# Editing a nanobody against Myxococcus acyl carrier protein

Target, acyl carrier protein from Myxococcus: MTDEQIRGVVHQSIVRVLPRVRSNEIAGHLNLRELGADSVDRVEILTSILDSLRLQKTPLAKFADIRNIDALVAFLAGEVAGG

Starting nanobody, numbered sequentially along the chain: QVQLQESGGGLVAAGGSLRLSCAASGNTSSIRSMGWYRQAPGKERELVASIANEFFIDYADSVKGRFTISRDNAKNTVYLAMASLKPEDTAVYYCAARVPTGGGPYVPRGDYATYWGQGTQVTVSS

A model of the two together, with the target as the first chain:
């Protein structure tokens, strides 16, 4: 998978959980909380992403220090390549 | 169906500490997050803290650095450790649990029901 494909999955998962967020509003420098996700929304979004990428075994704890959407995409790209 | 029971409220001097507990029972496996809200007389209920897990926690700005939320998964219990209490922290504190209302693996924000405890009074004397 390319980074662009992974970014597409990330955007789709955010919009699914936060339907008032539009894909073009998801700037790479923003984090999920800045997009309006509370603690349970963030768990739902990350779980949706991991399921879509077939990474269901990845502990959510690995995402606690991810600073923004760009860092999230980079981390997921590493997980996809390693898996 | 989830039932919530709060305990640990009371009267404390300013600068003091309290620890609130909230035990959940019933269909606790459906709970996605737990939290604490408070309501002072004449004010709207406000979020104090919420926890989905140990890494996904939110605090109101007014309590950051003074309050700590934690949970014991084995006991289905959430705690609020309150330190450096101020008279403005005086309120009824409510435990809350968020539970999905519909099917599907990924729940939009609007598709949660909130279950509430009865509330416990915290009074901080000057």
């Amino acid at each position: 998978m390319t980074d662009e494909q992974i970014r597409g999955v990330v955007h789709q998962s955010i919009v699914r959980v936060l339907p008032r967020v539009r894909s073009n509003e998801i700037a790479g420098h923003l984090n999920l909380r800045e997009l309006g996700a509370d603690s349970v929304d963030r768990v739902e979004i990350l779980t949706s992403i991991l399921d879509s990428l077939r990474l269901q075994k990845t502990p959510l704890a690995k995402f606690a220090d991810i600073r923004n959407i760009d860092a999230l995409v980079a981390f997921l790209a590493g997980e996809v390549a390693g898996g | 169906q989830v039932q919530l029971q709060e305990s640990g409220g009371g009267l404390v001097a300013a600068g003091g500490s309290l620890r609130l507990s909230c035990a959940a029972s019933g269909n606790t496996s459906s709970i996605r997050s737990m939290g604490w809200y408070r309501q002072a007389p004449g004010k709207e209920r406000e979020l104090v803290a919420s926890i989905a897990n140990e890494f996904f926690i939110d605090y109101a700005d007014s309590v950051k650095g003074r309050f700590t939320i934690s949970r014991d998964n084995a006991k289905n219990t959430v705690y609020l450790a309150m330190a450096s209490l101020k008279p403005e922290d005086t309120a009824v504190y409510y435990c809350a649990a968020r539970v999905p209302t519909g099917g599907g693996p990924y729940v939009p924000r609007g598709d949660y029901a909130t279950y509430w405890g009865q509330g416990t009074q915290v009074t901080v004397s000057s």

Every structure and outcome here is a computer prediction, and none comes from an experiment.

## Trial 1: R109I

The first parent, or best design so far, is the starting nanobody. It has no reliable pose on the target, so its contacts are unknown. Should changing its CDR3 residue Arg109 to isoleucine leave binding intact, or alter it?

Prediction: Alter it, for the worse, so the parent stays. The variant is also unplaced, leaving the lost charge as only a possible cause.

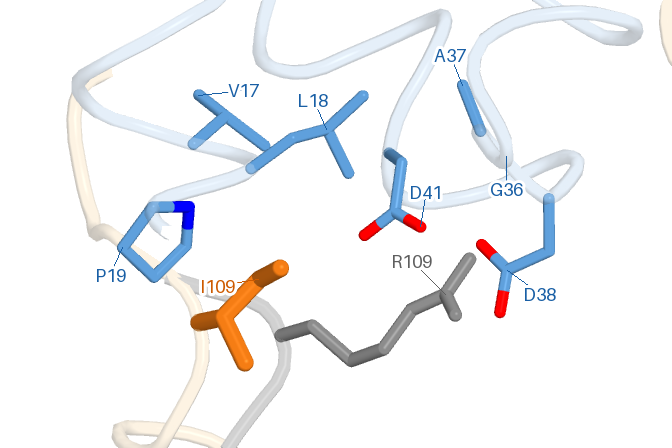
R109I, with the old side chain gray, the new one orange, and target residues, including Val17, Asp38 and Asp41, blue. These views use one predicted model apiece and draw its polar contacts as dashes; some don't hold up in repeat predictions, and the text doesn't count them.

## Trial 2: R98N, P105H, P108M

In CDR3, Arg98 becomes asparagine, Pro105 histidine and Pro108 methionine. Is this variant going to bind worse?

Prediction: Yes, worse, and the edits are dropped. No dependable pose emerges, and no single edit can be blamed.

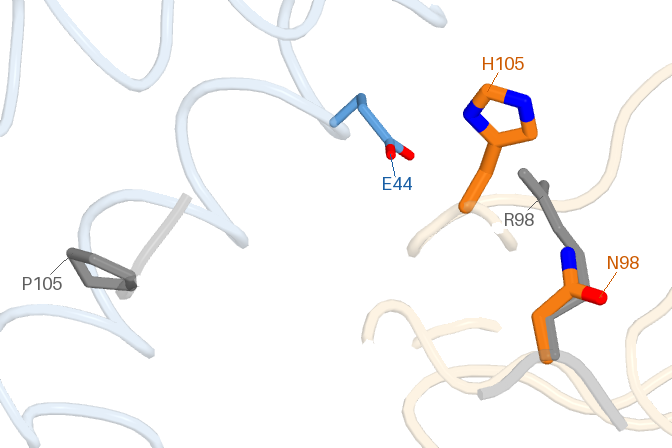
R98N and P105H near target Glu44, with the parent overlaid on the variant's pose.

## Trial 3: Y106H

Histidine, a smaller aromatic residue, replaces Tyr106 in CDR3. How should this variant rank against the parent?

Prediction: About level, and the parent stays. Neither design docks convincingly, though one ring may be able to stand in for another.

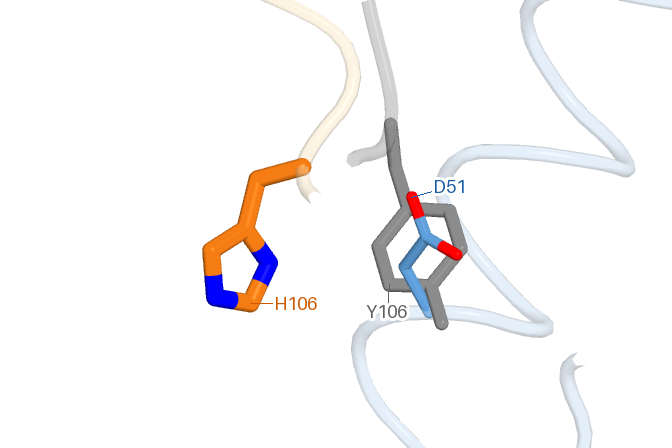
Y106H near target Asp51, with the parent overlaid on the variant's pose.

## Trial 4: Y106D

The same tyrosine becomes a short, negatively charged aspartate. Should I expect binding to hold, or change?

Prediction: Change, for the worse, so Tyr106 stays. Losing the ring or adding the charge could be responsible, but the pose remains uncertain.

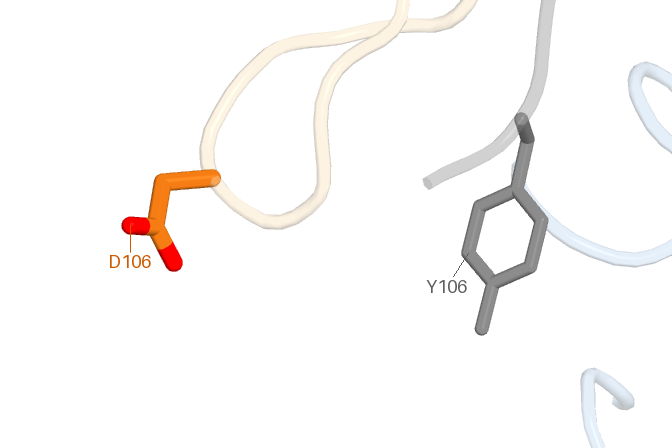
Y106D, with the parent overlaid on the variant's pose and no target residue close enough to draw.

## Trial 5: F56W

Phe56 in CDR2 grows to tryptophan. Will the variant bind worse?

Prediction: Yes, and the edit is discarded. Extra bulk may be unwelcome, although there are no trustworthy contacts to show it.

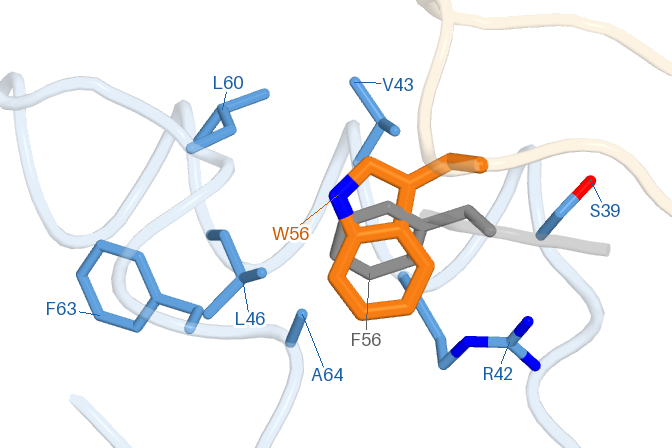
F56W among target residues including Arg42, Val43, Leu46 and Leu60.

## Trial 6: I51Q, A52D, I57Y

In CDR2, Ile51 becomes glutamine, Ala52 aspartate and Ile57 tyrosine. Where should this variant rank?

Prediction: Below the parent, which is retained. All three edits add polarity, but without a settled pose the cause stays open.

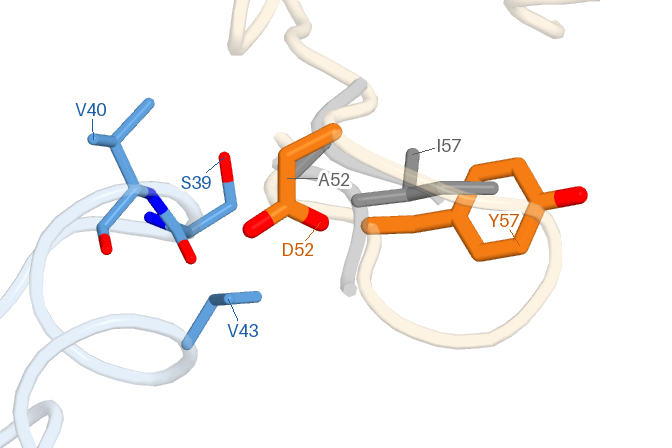
A52D and I57Y with target Ser39, Val40 and Val43.

## Trial 7: Y112N

Tyr112 in CDR3 trades its ring for asparagine's small amide. Should that preserve binding, or change it?

Prediction: Change it, for the worse, so Tyr112 stays. The nanobody still cannot be placed reliably, and contacts offer no explanation.

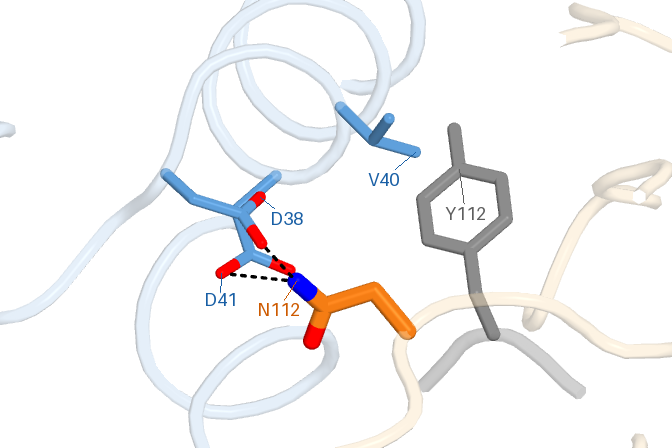
Y112N near target Asp38, Val40 and Asp41, with the parent overlaid on the variant's pose.

## Trial 8: N53R

Asn53 in CDR2 becomes a long, positively charged arginine. Is this variant going to bind worse?

Prediction: No, better, and it becomes the parent. A credible pose appears, with Arg53 resting against target Val43 and Leu60. Both are hydrophobic, suggesting that arginine's hydrocarbon stem matters more here than its charge.

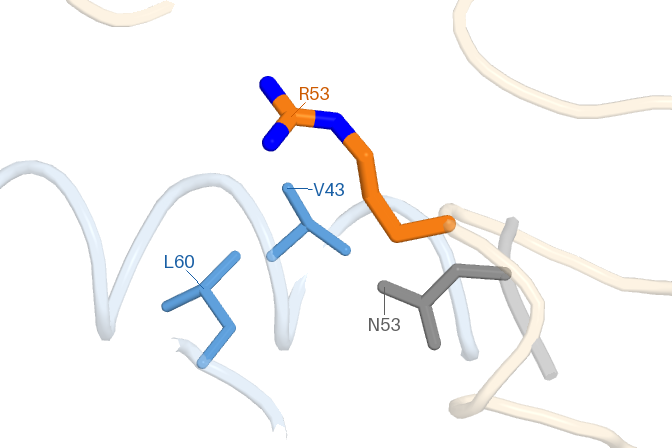
N53R with target Val43 and Leu60.

## Trial 9: F55I

Phe55 in CDR2, which lies against target Ala61, becomes isoleucine. How should the variant rank against the parent?

Prediction: Below it, so Phe55 stays. Ile55 touches target Leu60 as well as Ala61, so the contacts do not explain the loss.

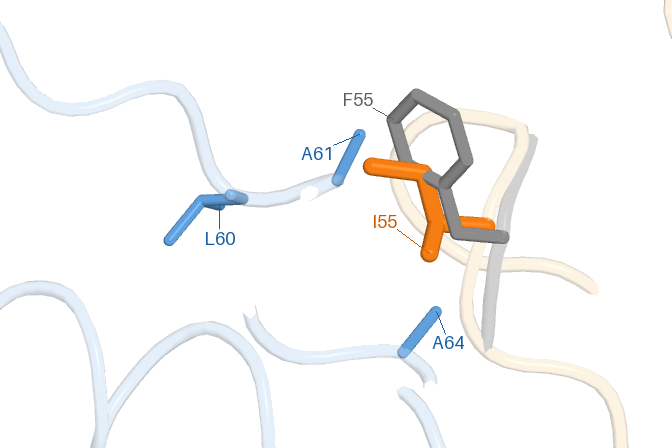
F55I with target Leu60, Ala61 and Ala64.

## Trial 10: R53D

Aspartate replaces the binder's Arg53, which leans on target Val43 and Leu60. Should I expect binding to stay intact, or change?

Prediction: Change, for the worse, and Arg53 is kept. Asp53 only grazes those residues. In this parent, a short acid probably covers the hydrophobic patch less well.

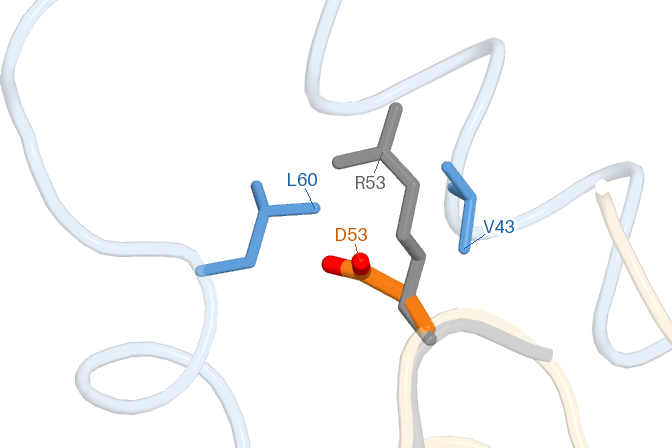
R53D with target Val43 and Leu60.

## Trial 11: Y106K

The binder's Tyr106 sits against target Arg16, Thr47, Ser48 and Asp51, hydrogen bonding to the last. Will a variant with lysine here bind worse?

Prediction: Yes, worse, and the parent stands. The pose becomes uncertain. With histidine tolerated earlier and both charged replacements disfavored, this position seems to prefer a ring.

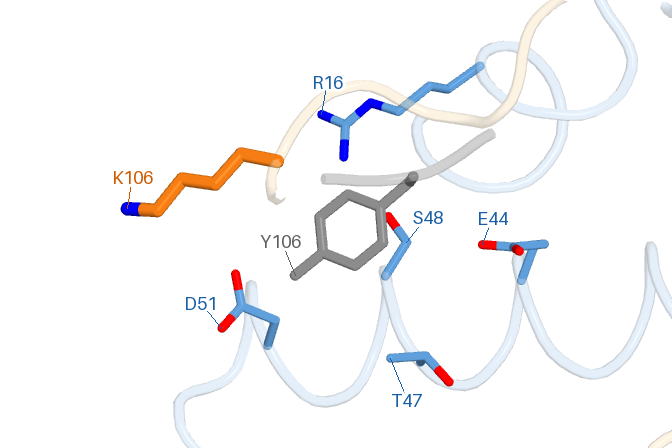
Y106K overlaid on the parent's pose, near target residues including Arg16, Thr47 and Asp51.

## Trial 12: R32V, I51N, F56Y

Arg32 in CDR1, salt bridged to target Glu44, becomes valine. The binder's Ile51, which brushes target Ser39, becomes asparagine. Its Phe56, nestled among target Ser39, Arg42, Val43, Leu46 and Leu60, becomes tyrosine. Where should this variant rank?

Prediction: Far below the parent, and the edits are dropped. No reliable pose survives. Valine cannot form the salt bridge, and a hydroxyl may suit the largely hydrophobic patch poorly, but the effects cannot be separated.

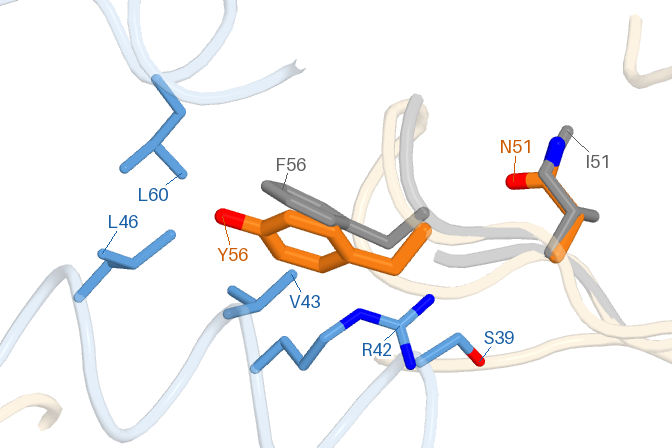
F56Y and I51N overlaid on the parent's pose, with target Ser39, Arg42, Val43, Leu46 and Leu60.

## Trial 13: R109K

The binder's Arg109 forms a salt bridge with target Asp41, a hydrogen bond to the backbone of Gly36, and a backbone-to-backbone hydrogen bond with Val17. Should lysine leave binding intact, or change it?

Prediction: Change it, greatly for the better, giving a new parent. Lys109 keeps those interactions, adds a salt bridge to target Asp38, and fits against Leu18 and Asp41. Its compact charged tip may suit the neighboring acids better than arginine's broad one. That apparently outweighs losses elsewhere: binder Tyr106 stops packing against target Asp51, and binder Tyr112 loses its hydrogen bond and packing with target Glu44.

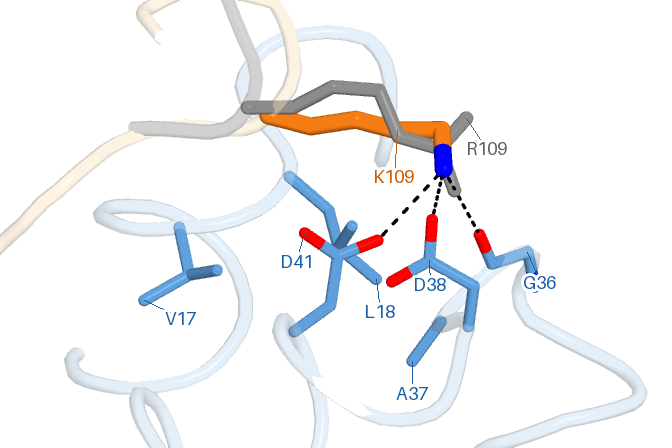
R109K with target residues including Val17, Leu18, Gly36, Asp38 and Asp41.

## Trial 14: R53D, F56A, P108S

The binder's Arg53, now against target Val43, becomes aspartate. Its Phe56, touching target Ser39, Arg42, Val43, Leu46 and Leu60, becomes alanine. Its Pro108, skimming target Arg16 and Val17, becomes serine. Is this variant going to bind worse?

Prediction: No, better, and all three edits carry forward. Asp53 meets target Leu60, Ala56 retains only target Ser39, and Ser108 hydrogen bonds to the backbone of target Arg16. The new bond may help, or a slimmer CDR2 may settle differently. R53D alone hurt an earlier parent, so its cost is probably either offset or dependent on its neighbors. No edit earns individual credit.

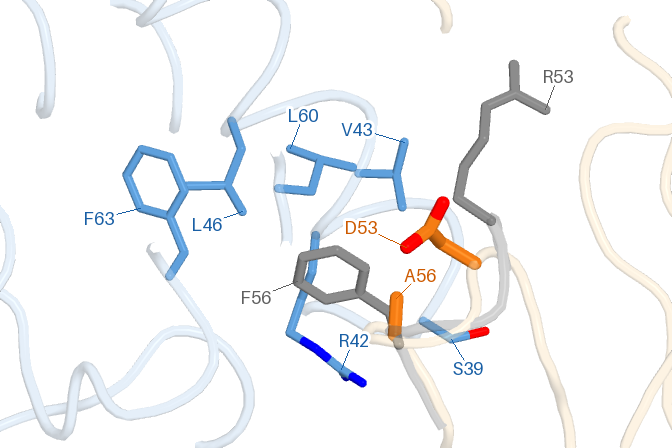
F56A and R53D with target residues including Ser39, Val43, Leu46 and Leu60.

## Trial 15: F55I

The binder's Phe55 still rests on target Ala61 and again becomes isoleucine. How should this variant rank against the current parent?

Prediction: Above it, so it becomes the parent. Ile55 now lies against target Leu60 and Ala64. The same edit lost in trial 9, and the smaller side chains now at binder positions 53 and 56 may let isoleucine sit differently on this hydrophobic surface.

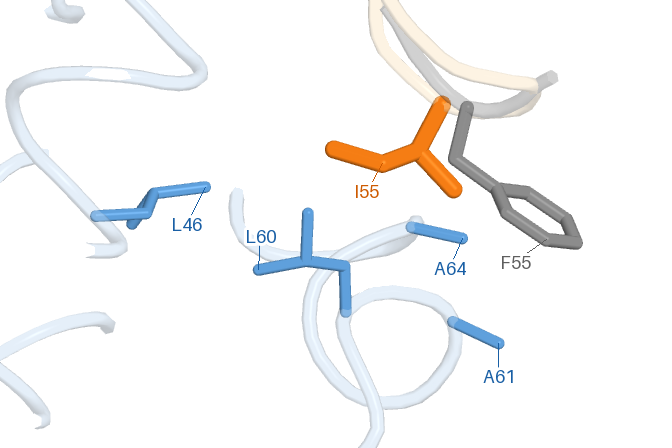
F55I with target Leu46, Leu60, Ala61 and Ala64.

## Trial 16: D53N, K109R, Y112K

The binder's Asp53, against target Leu60, becomes asparagine. Its Lys109, bridging target Asp38 and Asp41 and contacting Val17, Leu18 and Gly36, reverts to arginine. Its Tyr112, against target Val40, becomes lysine. Should I expect binding to hold, or change?

Prediction: Change, much for the worse, so the parent stays. The variant has no dependable pose. Undoing R109K plausibly contributes, given trial 13, as may putting a charge beside target Val40, but neither is isolated here.

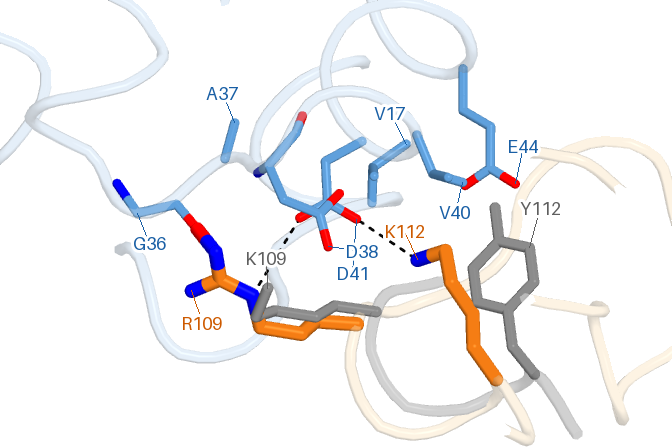
K109R and Y112K with target residues including Asp38, Val40, Asp41 and Glu44.

## Trial 17: A56M, I57N, Y112M

Methionine replaces both the binder's Ala56, against target Ser39, and its Tyr112, against target Val40. Its Ile57, only just reaching target Arg33, Ser39 and Arg42, becomes asparagine. Will this variant bind worse?

Prediction: Yes, far worse, and the edits are discarded. Met56 meets target Val43, Asn57 makes backbone hydrogen bonds to target Arg33 and Arg42, and Met112 scarcely reaches target Val40. Binder Ile55 and Ser108 gain packing with target Ala61 and Val17, respectively. However, the hydrogen bonds from binder Ser108 to target Arg16 and binder Lys109 to target Gly36 disappear. The gains may come at the expense of CDR3's fit, though no one edit can be blamed.

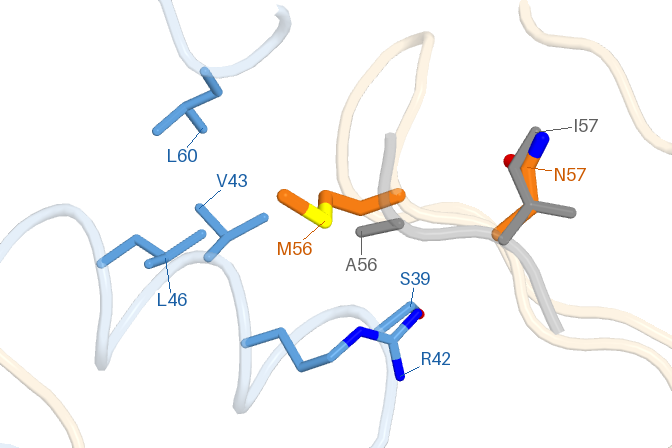
A56M and I57N with target Ser39, Arg42, Val43, Leu46 and Leu60.

## The best design

The design from trial 15 carries N53D, F55I, F56A, P108S and R109K. Its interface is modelled with confidence, and it is predicted to bind far better than the starting nanobody.

Final sequence: QVQLQESGGGLVAAGGSLRLSCAASGNTSSIRSMGWYRQAPGKERELVASIADEIAIDYADSVKGRFTISRDNAKNTVYLAMASLKPEDTAVYYCAARVPTGGGPYVSKGDYATYWGQGTQVTVSS

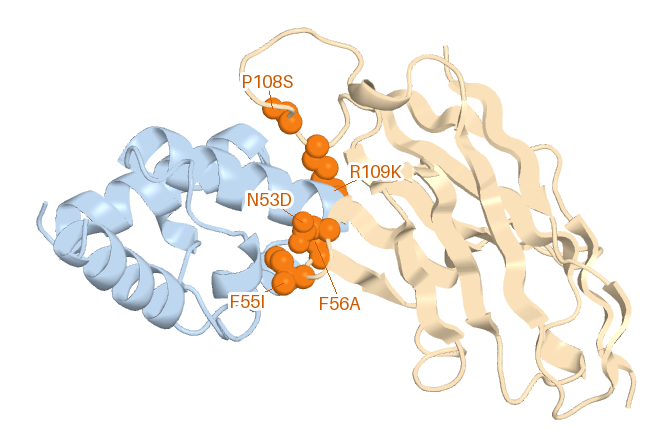
The final complex, with the target pale blue, the binder pale orange, and side chains that differ from the start as orange spheres.

## What this target wants from a binder

The predictions favor positive charges facing the target's acids. The clearest case is binder Lys109, which pairs with target Asp38 and Asp41 and does far better than arginine. Binder Arg98 and Arg32 pair with target Asp38 and Glu44, respectively, while binder Asp58 complements target Arg33 and Arg42, although none of these three was tested alone.

Elsewhere in CDR3, rings appear preferred at binder position 106, against target Arg16, and position 112, against target Val40. Binder Ser108 adds a hydrogen bond to the target's backbone.

In CDR2, the favored arrangement is compact: binder Ala52 and Ala56 beside target Ser39, Asp53 against target Leu60, and hydrophobic Ile55 against target Leu60 and Ala64. These choices are best treated as a set, since R53D and F55I each lost when tried alone on an earlier parent.

The predictions argue against isoleucine at binder position 109, charged replacements at 106, removing the ring at 112, tryptophan at 56, and combinations that gain CDR2 contacts while sacrificing CDR3's hydrogen bonds to the target's backbone.